Nanobody design against UPF0145 protein DI628_01160

The target was UPF0145 protein DI628_01160, from Pseudomonadota.

Target sequence: MLMITTNSVEGYRIRKYGPLVASEVVMGTNLFRDFFAKVRDVVGGRSGAFQEALKDARELVLQEMQEQAVAEGCNAVIGIDLDYGEISGGDKTMLLVAAQGTAVFIEPM

Starting nanobody, numbered sequentially along the chain: EVQLQASGGGLVQPGGSLRLSCAASGIVSDPLFMSWYRQAPGKQREVVATINIRGVIFYQDSVEGRFTISRDMAKNTVYLQMNSLKPEDTAVYFCNAQVVNSDFWFYWGQGTQVTVSS

Here is the predicted structure of the unmutated complex.
């Protein structure tokens, strides 16, 4: 399915506006705090495992948005915004990957 | 090669009925959408009806209540039952499929002419 951040698709017109579609994934970062300490000491702040986990979360969020769009009879999602955040409470830190967009039906001009 | 072949067009009087069919041949992975489009003389091609892989259906406002899209999964065939036909329905009708893993966004069938005249 076409999943884009722009509000229009060149060469296509929007025939139907569907609803807002949205999804989020929350990851506990307590397990990664000790991991990040080790990686920071060696590499200066990047981890392949952490980047892979963020990539997997992003892919899951987008896939769930696609499923919502399909359920509404839409064939694209436009105006997608991806957000990455941190949620802290007590001794725990969580990472948030969230996205929202507008489900639409597009047709070629 | 994937081919979509539309049939069932013809000449009909106002108020009449036609049933279009579109058979897919070749390898067609389960499409996200199968749709009917039409193009009237001097107009852009426009969607008439769609049915997606989950069975969700959409109709253009001008045909809702008169046209019915259906799909036979076993035959890889989509149908458009057109009732209460009006002269405004005169167009070339095309079937279309959208697939997940294609370099083409849309596969198009050859058109079938529908003419509604008294």
């Amino acid at each position: 399915m076409l999943m884009i951040t722009t509000n229009s698709v060149e060469g296509y017109r929007i025939r139907k506006y569907g609803p807002l579609v949205a999804s989020e994934v929350v990851m506990g970062t307590n397990l990664f705090r000790d991991f990040f300490a080790k990686v920071r000491d060696v590499v200066g702040g990047r981890s392949g495992a952490f980047q892979e986990a963020l990539k997997d979360a992003r892919e899951l969020v987008l896939q769930e948005m696609q499923e919502q769009a399909v359920a509404e009879g839409c064939n694209a999602v436009i105006g997608i915004d991806l957000d990455y955040g941190e949620i802290s409470g007590g001794d725990k830190t969580m990472l948030l990957v969230a996205a929202q967009g507008t489900a639409v039906f597009i047709e070629p001009m | 090669e994937v081919q979509l072949q539309a049939s069932g067009g013809g000449l009909v009087q106002p108020g009449g009925s036609l049933r279009l069919s579109c058979a897919a041949s070749g390898i067609v992975s389960d499409p996200l959408f199968m749709s009917w489009y039409r193009q009237a003389p001097g107009k852009q091609r426009e969607v008439v009806a769609t049915i997606n892989i989950r069975g969700v259906i959409f109709y253009q406002d001008s045909v809702e209540g008169r046209f019915t899209i259906s799909r036979d999964m076993a035959k890889n065939t989509v149908y458009l039952q057109m009732n209460s036909l009006k002269p405004e329905d005169t167009a070339v009708y095309f079937c279309n499929a959208q697939v997940v893993n294609s370099d083409f966004w849309f596969y198009w069938g050859q058109g079938t002419q529908v003419t509604v005249s008294s």

All structures and binding outcomes described here were computed rather than measured.

Step 1 made the substitutions F33M/F104Y, in the binder's CDR1 and CDR3. The starting design had no reliable pose, so neither phenylalanine had known contacts. Predicted affinity for the target fell relative to the start. The variant could not be placed reliably either, leaving the loss unexplained, and the start remained the running best.

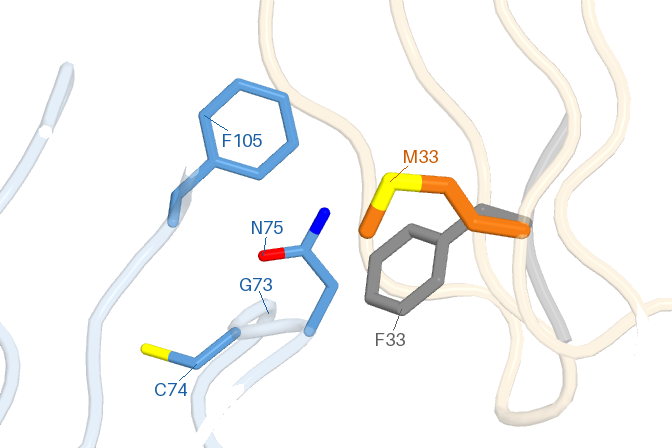
F33M near target G73, C74, N75 and F105, with the old side chain in gray, the new one in orange and target residues in blue. Throughout, dashed lines are the polar contacts of just the one model drawn; a bond that most other predictions lack is treated as absent in the text.

Step 2 tried L32A/F33M/F104Y, the same pair plus a shortening of the neighboring CDR1 leucine, whose contacts were also unknown. In silico, this looked like a downgrade. Again no dependable pose emerged, and the substitutions were dropped.

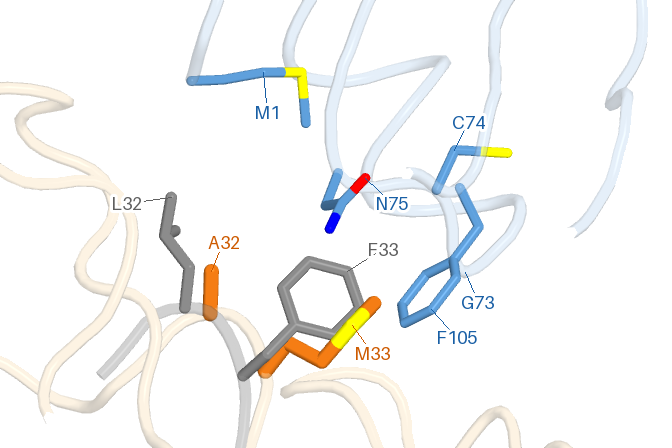
L32A and F33M, with target M1, G73, C74, N75 and F105.

Step 3 changed one residue in each CDR with L32M/N52Y/F106L, still without known contacts for the originals. The variant was classed as reducing predicted affinity. Its placement was too uncertain to suggest a cause, and it was set aside.

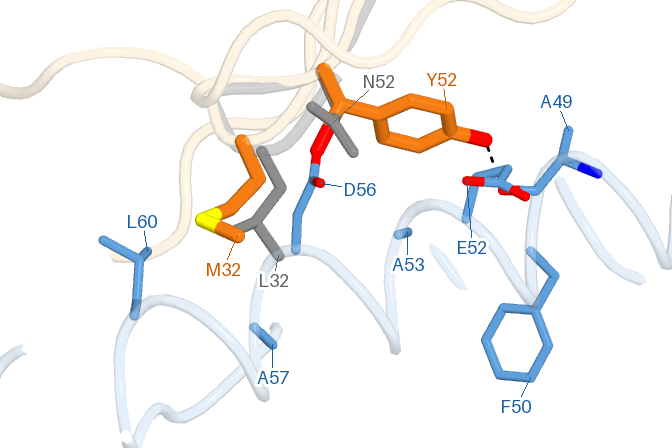
L32M and N52Y, with the old binder overlaid on the new pose near target F50, E52, A53 and D56.

Step 4 put opposite charges side by side in CDR3 with V100K/N101D, replacing two neutral residues with no established partners. The predicted interaction with the target benefited, and the variant became the running best. There was now a credible pose, although binder K100 made no consistent contact and D101 only grazed target M1. Direct contacts did not explain the gain; the pair may have changed the loop's preferred shape.

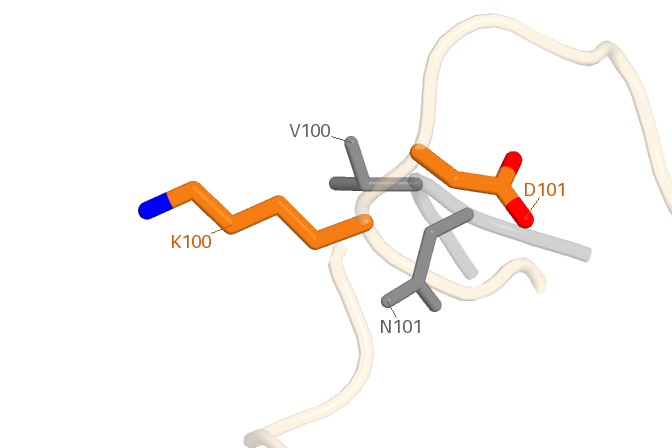
V100K/N101D, with no target residue close enough to show.

Step 5 tested L32A/F33M. Binder L32 had rested on target V70, and F33 had covered target G73, C74, N75 and F105. When the pair was modeled, the complex was strongly destabilized and lost its defined pose. Shrinking two adjacent hydrophobic side chains may have removed too much packing, though their separate effects were unknown. Neither was kept.

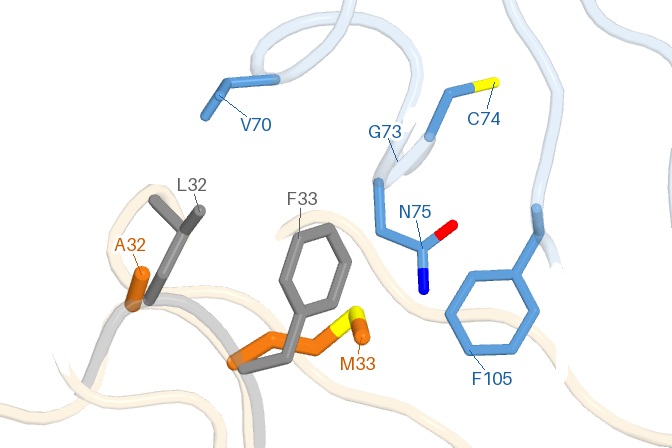
L32A/F33M overlaid on the earlier pose, with target V70, G73, C74, N75 and F105.

Step 6 made two conservative CDR3 substitutions, D103E/F104Y. Binder D103 had no lasting contact, while F104 lay against target L2 and Y12. Predicted affinity stayed about level, and the running best was unchanged. Neither new residue held a contact. Binder W105 came to rest on target Y12 while binder L32 left target V70, so gains and losses may have canceled.

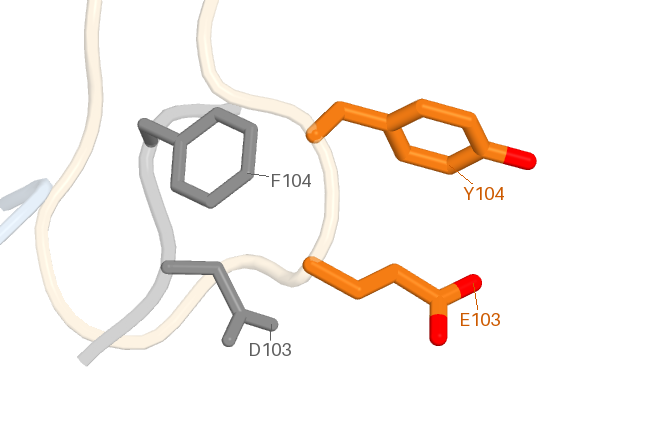
D103E/F104Y, with the old binder overlaid on the new pose and no target residue within range.

Step 7 combined L32A/I53Y/F104Y. Binder L32 had packed against target V70, I53 in CDR2 had only brushed that valine, and F104 had touched target L2 and Y12. The computed result looked like an upgrade, and all three were carried forward. Binder A32 made no contact, but Y53 packed on target V70 and hydrogen-bonded to E67. Binder Y104 kept target L2, and framework Q44 reached target R13. Tyrosine plausibly suited this helix, offering a ring for the valine and a hydroxyl for the glutamate, but its contribution was not isolated.

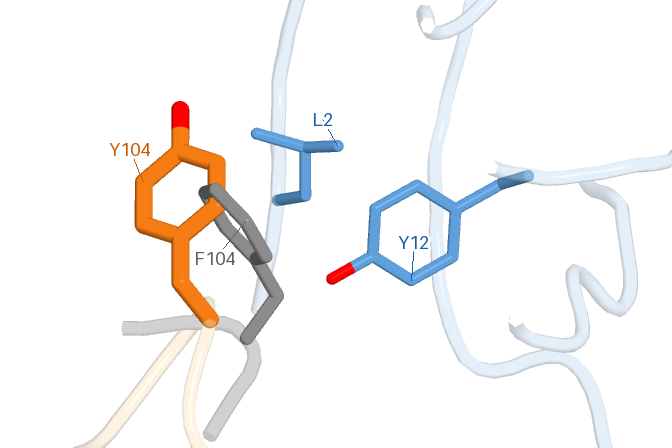
F104Y, with target L2 and Y12.

Step 8 introduced S102G at a CDR3 position with no regular target contact. It was classed as enhancing predicted affinity and joined the running best. Binder G102 came only lightly against target M1, too little to explain the gain. Glycine permits backbone angles that are unfavorable for serine, which may have helped the loop settle.

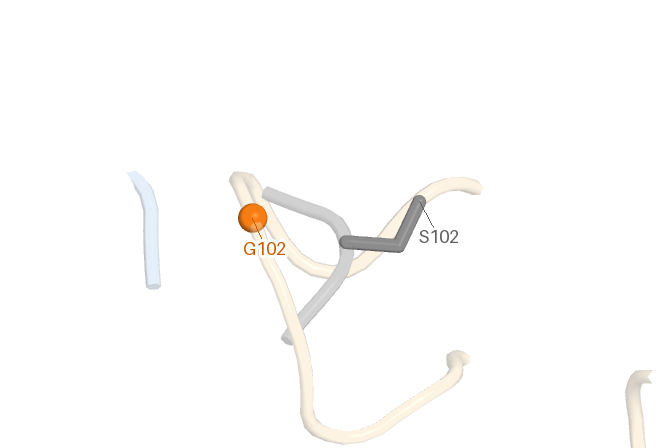
S102G, with no target residue near enough to draw.

Step 9 enlarged a CDR3 aromatic with Y104W. In the current running best, binder Y104 had no persistent contact. The predicted interaction suffered badly, and tyrosine stayed. The variant had no reliable pose. No lost contact accounted for this, but the bulkier indole may have been hard to fit between the loop and the target.

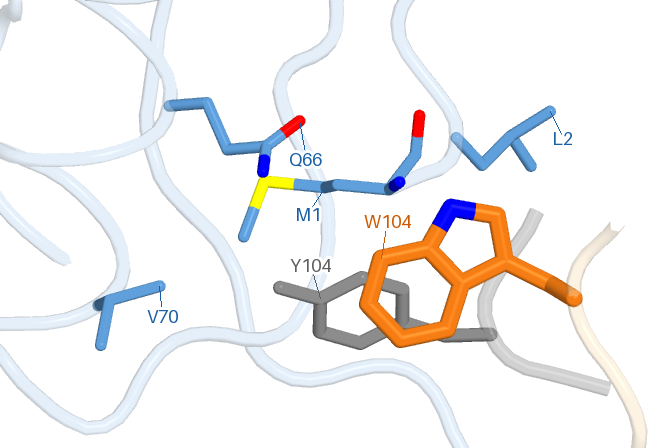
Y104W overlaid on the earlier pose, with target M1, L2, Q66 and V70.

Step 10 tried F33M/V99I. Binder F33 still covered target G73, C74, N75 and F105, while V99 in CDR3 had no steady partner. In the model, the complex was greatly destabilized, with no trustworthy placement, and the pair was discarded. Reduced packing at position 33, altered CDR3 shape from the larger isoleucine, or both could have been responsible.

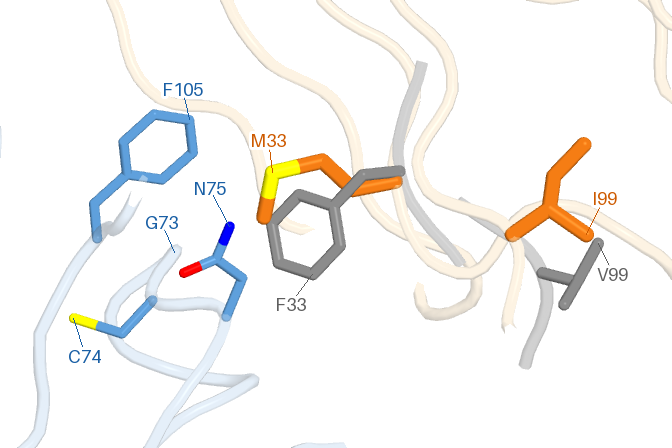
The F33M/V99I variant, with target G73, C74, N75 and F105.

Step 11 made F33Y/T50L/N52K. Binder F33 lay on the same patch, T50 in CDR2 packed against target F105, and N52 hydrogen-bonded to the backbone of target V70. Predicted affinity fell sharply, the pose became uncertain, and nothing was retained. All three substitutions enlarged residues already touching the target, so crowding was a plausible cause. A long, charged lysine would also struggle to reproduce the short asparagine's backbone hydrogen bond.

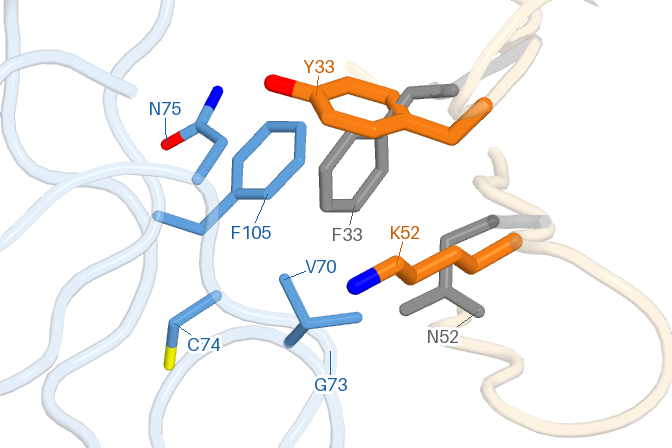
F33Y and N52K overlaid on the earlier pose, with target V70, G73, C74, N75 and F105.

Step 12 tested S29G/F33M, both in CDR1. Binder S29 had no stable contact, and F33 sat on target G73, C74, N75 and F105. In silico, it looked like a major downgrade, and the running best stood. The variant had no dependable pose. A glycine and a flexible methionine together may have left CDR1 too loose.

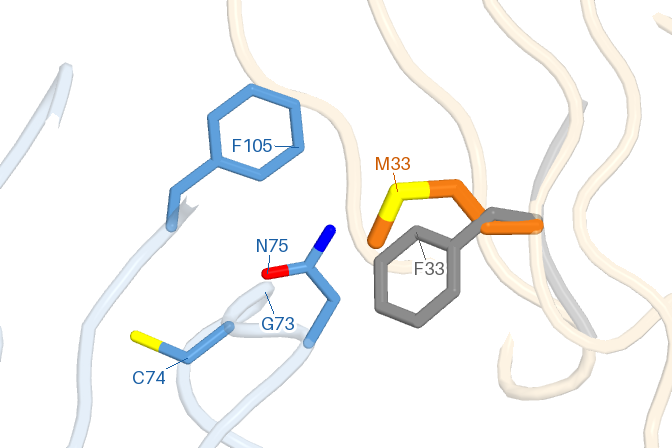
F33M, with target G73, C74, N75 and F105.

Step 13 paired F33M/F106D. Binder F33 had its usual contacts, and F106 in CDR3 packed on target Y12 and P108. The pair was classed as enhancing predicted affinity and became part of the running best. Binder M33 kept target G73 and F105, while D106 held no contact.

The interface also shifted elsewhere. Binder N52 gained a hydrogen bond to the backbone of target A71 and packed on G73, and binder Q44 met target M109. Packing was lost between binder Y37 and target E107, binder R54 and target V70, and binder V56 and target G73. Every earlier variant containing F33M had fared worse, so its effect probably depended on context. Removing the ring at position 106 may have let the binder reseat, but neither substitution was tested alone.

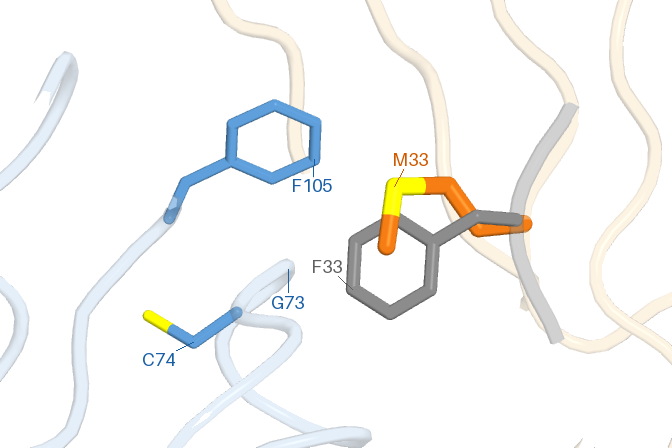
F33M, with the old binder overlaid on the new pose beside target G73, C74 and F105.

Step 14 tried D30T/Q98L/W105R. Binder D30 in CDR1 and W105 in CDR3 had no sustained contacts, and Q98 in CDR3 grazed target M1, V70 and N75. The predicted interaction was essentially unaffected, and the substitutions were not adopted. Binder L98 only brushed target V70, and T30 and R105 stayed unengaged. These positions probably tolerated such different chemistry because they contributed little to the interface.

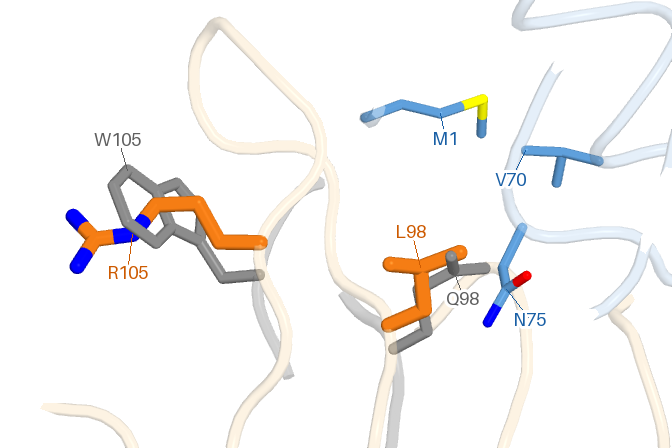
Q98L and W105R, with target M1, V70 and N75.

Step 15 made Y104H. By now, binder Y104 packed along target Q66, E67 and V70 and hydrogen-bonded to E67. When histidine was modeled, the complex was severely destabilized and no clear pose remained, so tyrosine was kept. The smaller, more polar ring probably could not both cover the helix and reach the glutamate. Taken with the tryptophan result, this suggested a need for a particular ring size and shape.

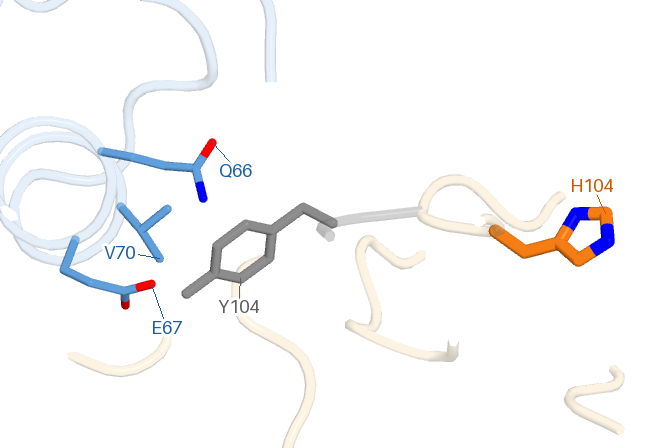
Y104H overlaid on the earlier pose, with target Q66, E67 and V70.

Step 16 changed CDR2 with R54Y/F58L. Binder R54 had packed on target A71, hydrogen-bonded to its backbone and formed a salt bridge with E72. Binder F58 had lain against target R15 and K16. Predicted affinity dropped steeply, the variant could not be placed with confidence, and the pair was rejected. Tyrosine could not replace the charge pairing, and leucine offered less flat surface to the two long basic side chains; either loss may have mattered.

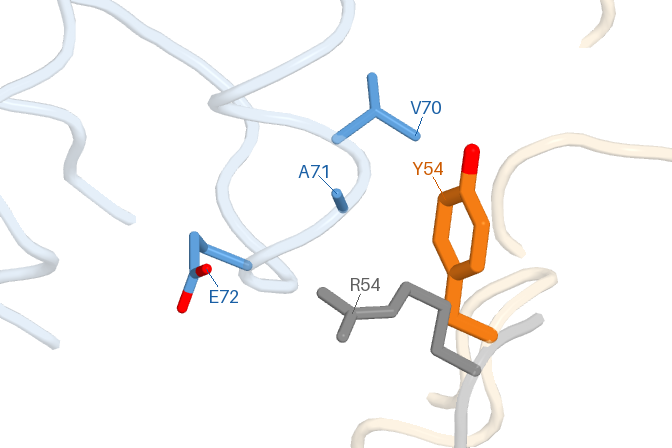
R54Y, with target V70, A71 and E72.

Step 17 introduced G55D in CDR2, where the glycine had no consistent contact. The computed outcome looked like a wash, and glycine stayed. Binder D55 found no partner either, suggesting that the position had room for a side chain but gained nothing from this one.

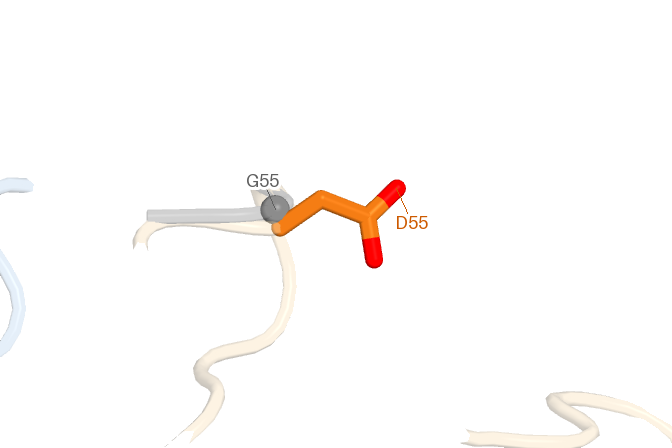
G55D, with no target residue close enough to appear.

The best design overall came from step 13 and carried L32A/F33M/I53Y/V100K/N101D/S102G/F104Y/F106D. Its predicted binding was far better than that of the start, with moderate confidence in the modeled interface.

Final sequence: EVQLQASGGGLVQPGGSLRLSCAASGIVSDPAMMSWYRQAPGKQREVVATINYRGVIFYQDSVEGRFTISRDMAKNTVYLQMNSLKPEDTAVYFCNAQVKDGDYWDYWGQGTQVTVSS

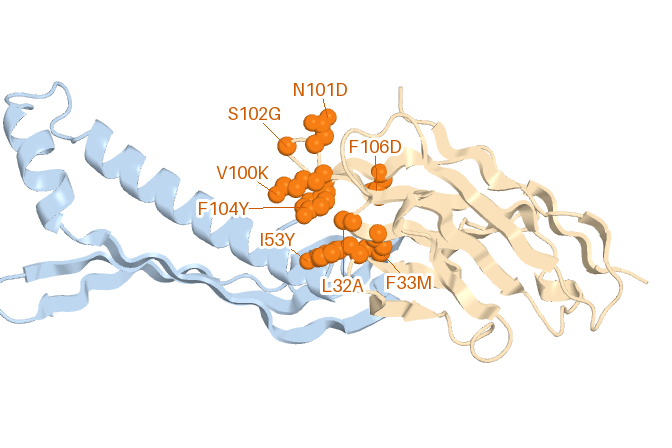
The final complex, with the target in pale blue, the binder in pale orange and side chains that differ from the start as orange spheres.

The predictions favored a binder that gripped the target helix from Q66 to E72 with aromatic rings and complementary charges. Binder Y104 lay along target Q66, E67 and V70 and hydrogen-bonded to E67, and binder Y53 covered target V70 and A71. Positive side chains met the helix's glutamates, binder K100 pairing with target E67 and binder R54 with target E72. A short polar side chain, binder N52, hydrogen-bonded to the backbone of target V70 and A71.

Beside the helix, the models favored modestly sized side chains around target F105, supplied by binder M33, V47 and T50, and an aromatic, binder F58, against target R15 and K16. Backbone hydrogen bonds secured the edges, linking binder Q44 to target M109, binder V47 to target E107, and binder D103 to target M1. Glycine was preferred over serine at binder position 102, probably for loop shape, while positions 30, 55, 98 and 105 tolerated the changes tried.

The clearest substitutions to avoid, according to the predictions, were tryptophan and histidine at binder position 104. Enlarging positions 33, 50 and 52 together was also disfavored, as was replacing R54 and F58 together. Methionine at position 33 was favored only in the variant that also carried F106D, so the two were best treated as a pair.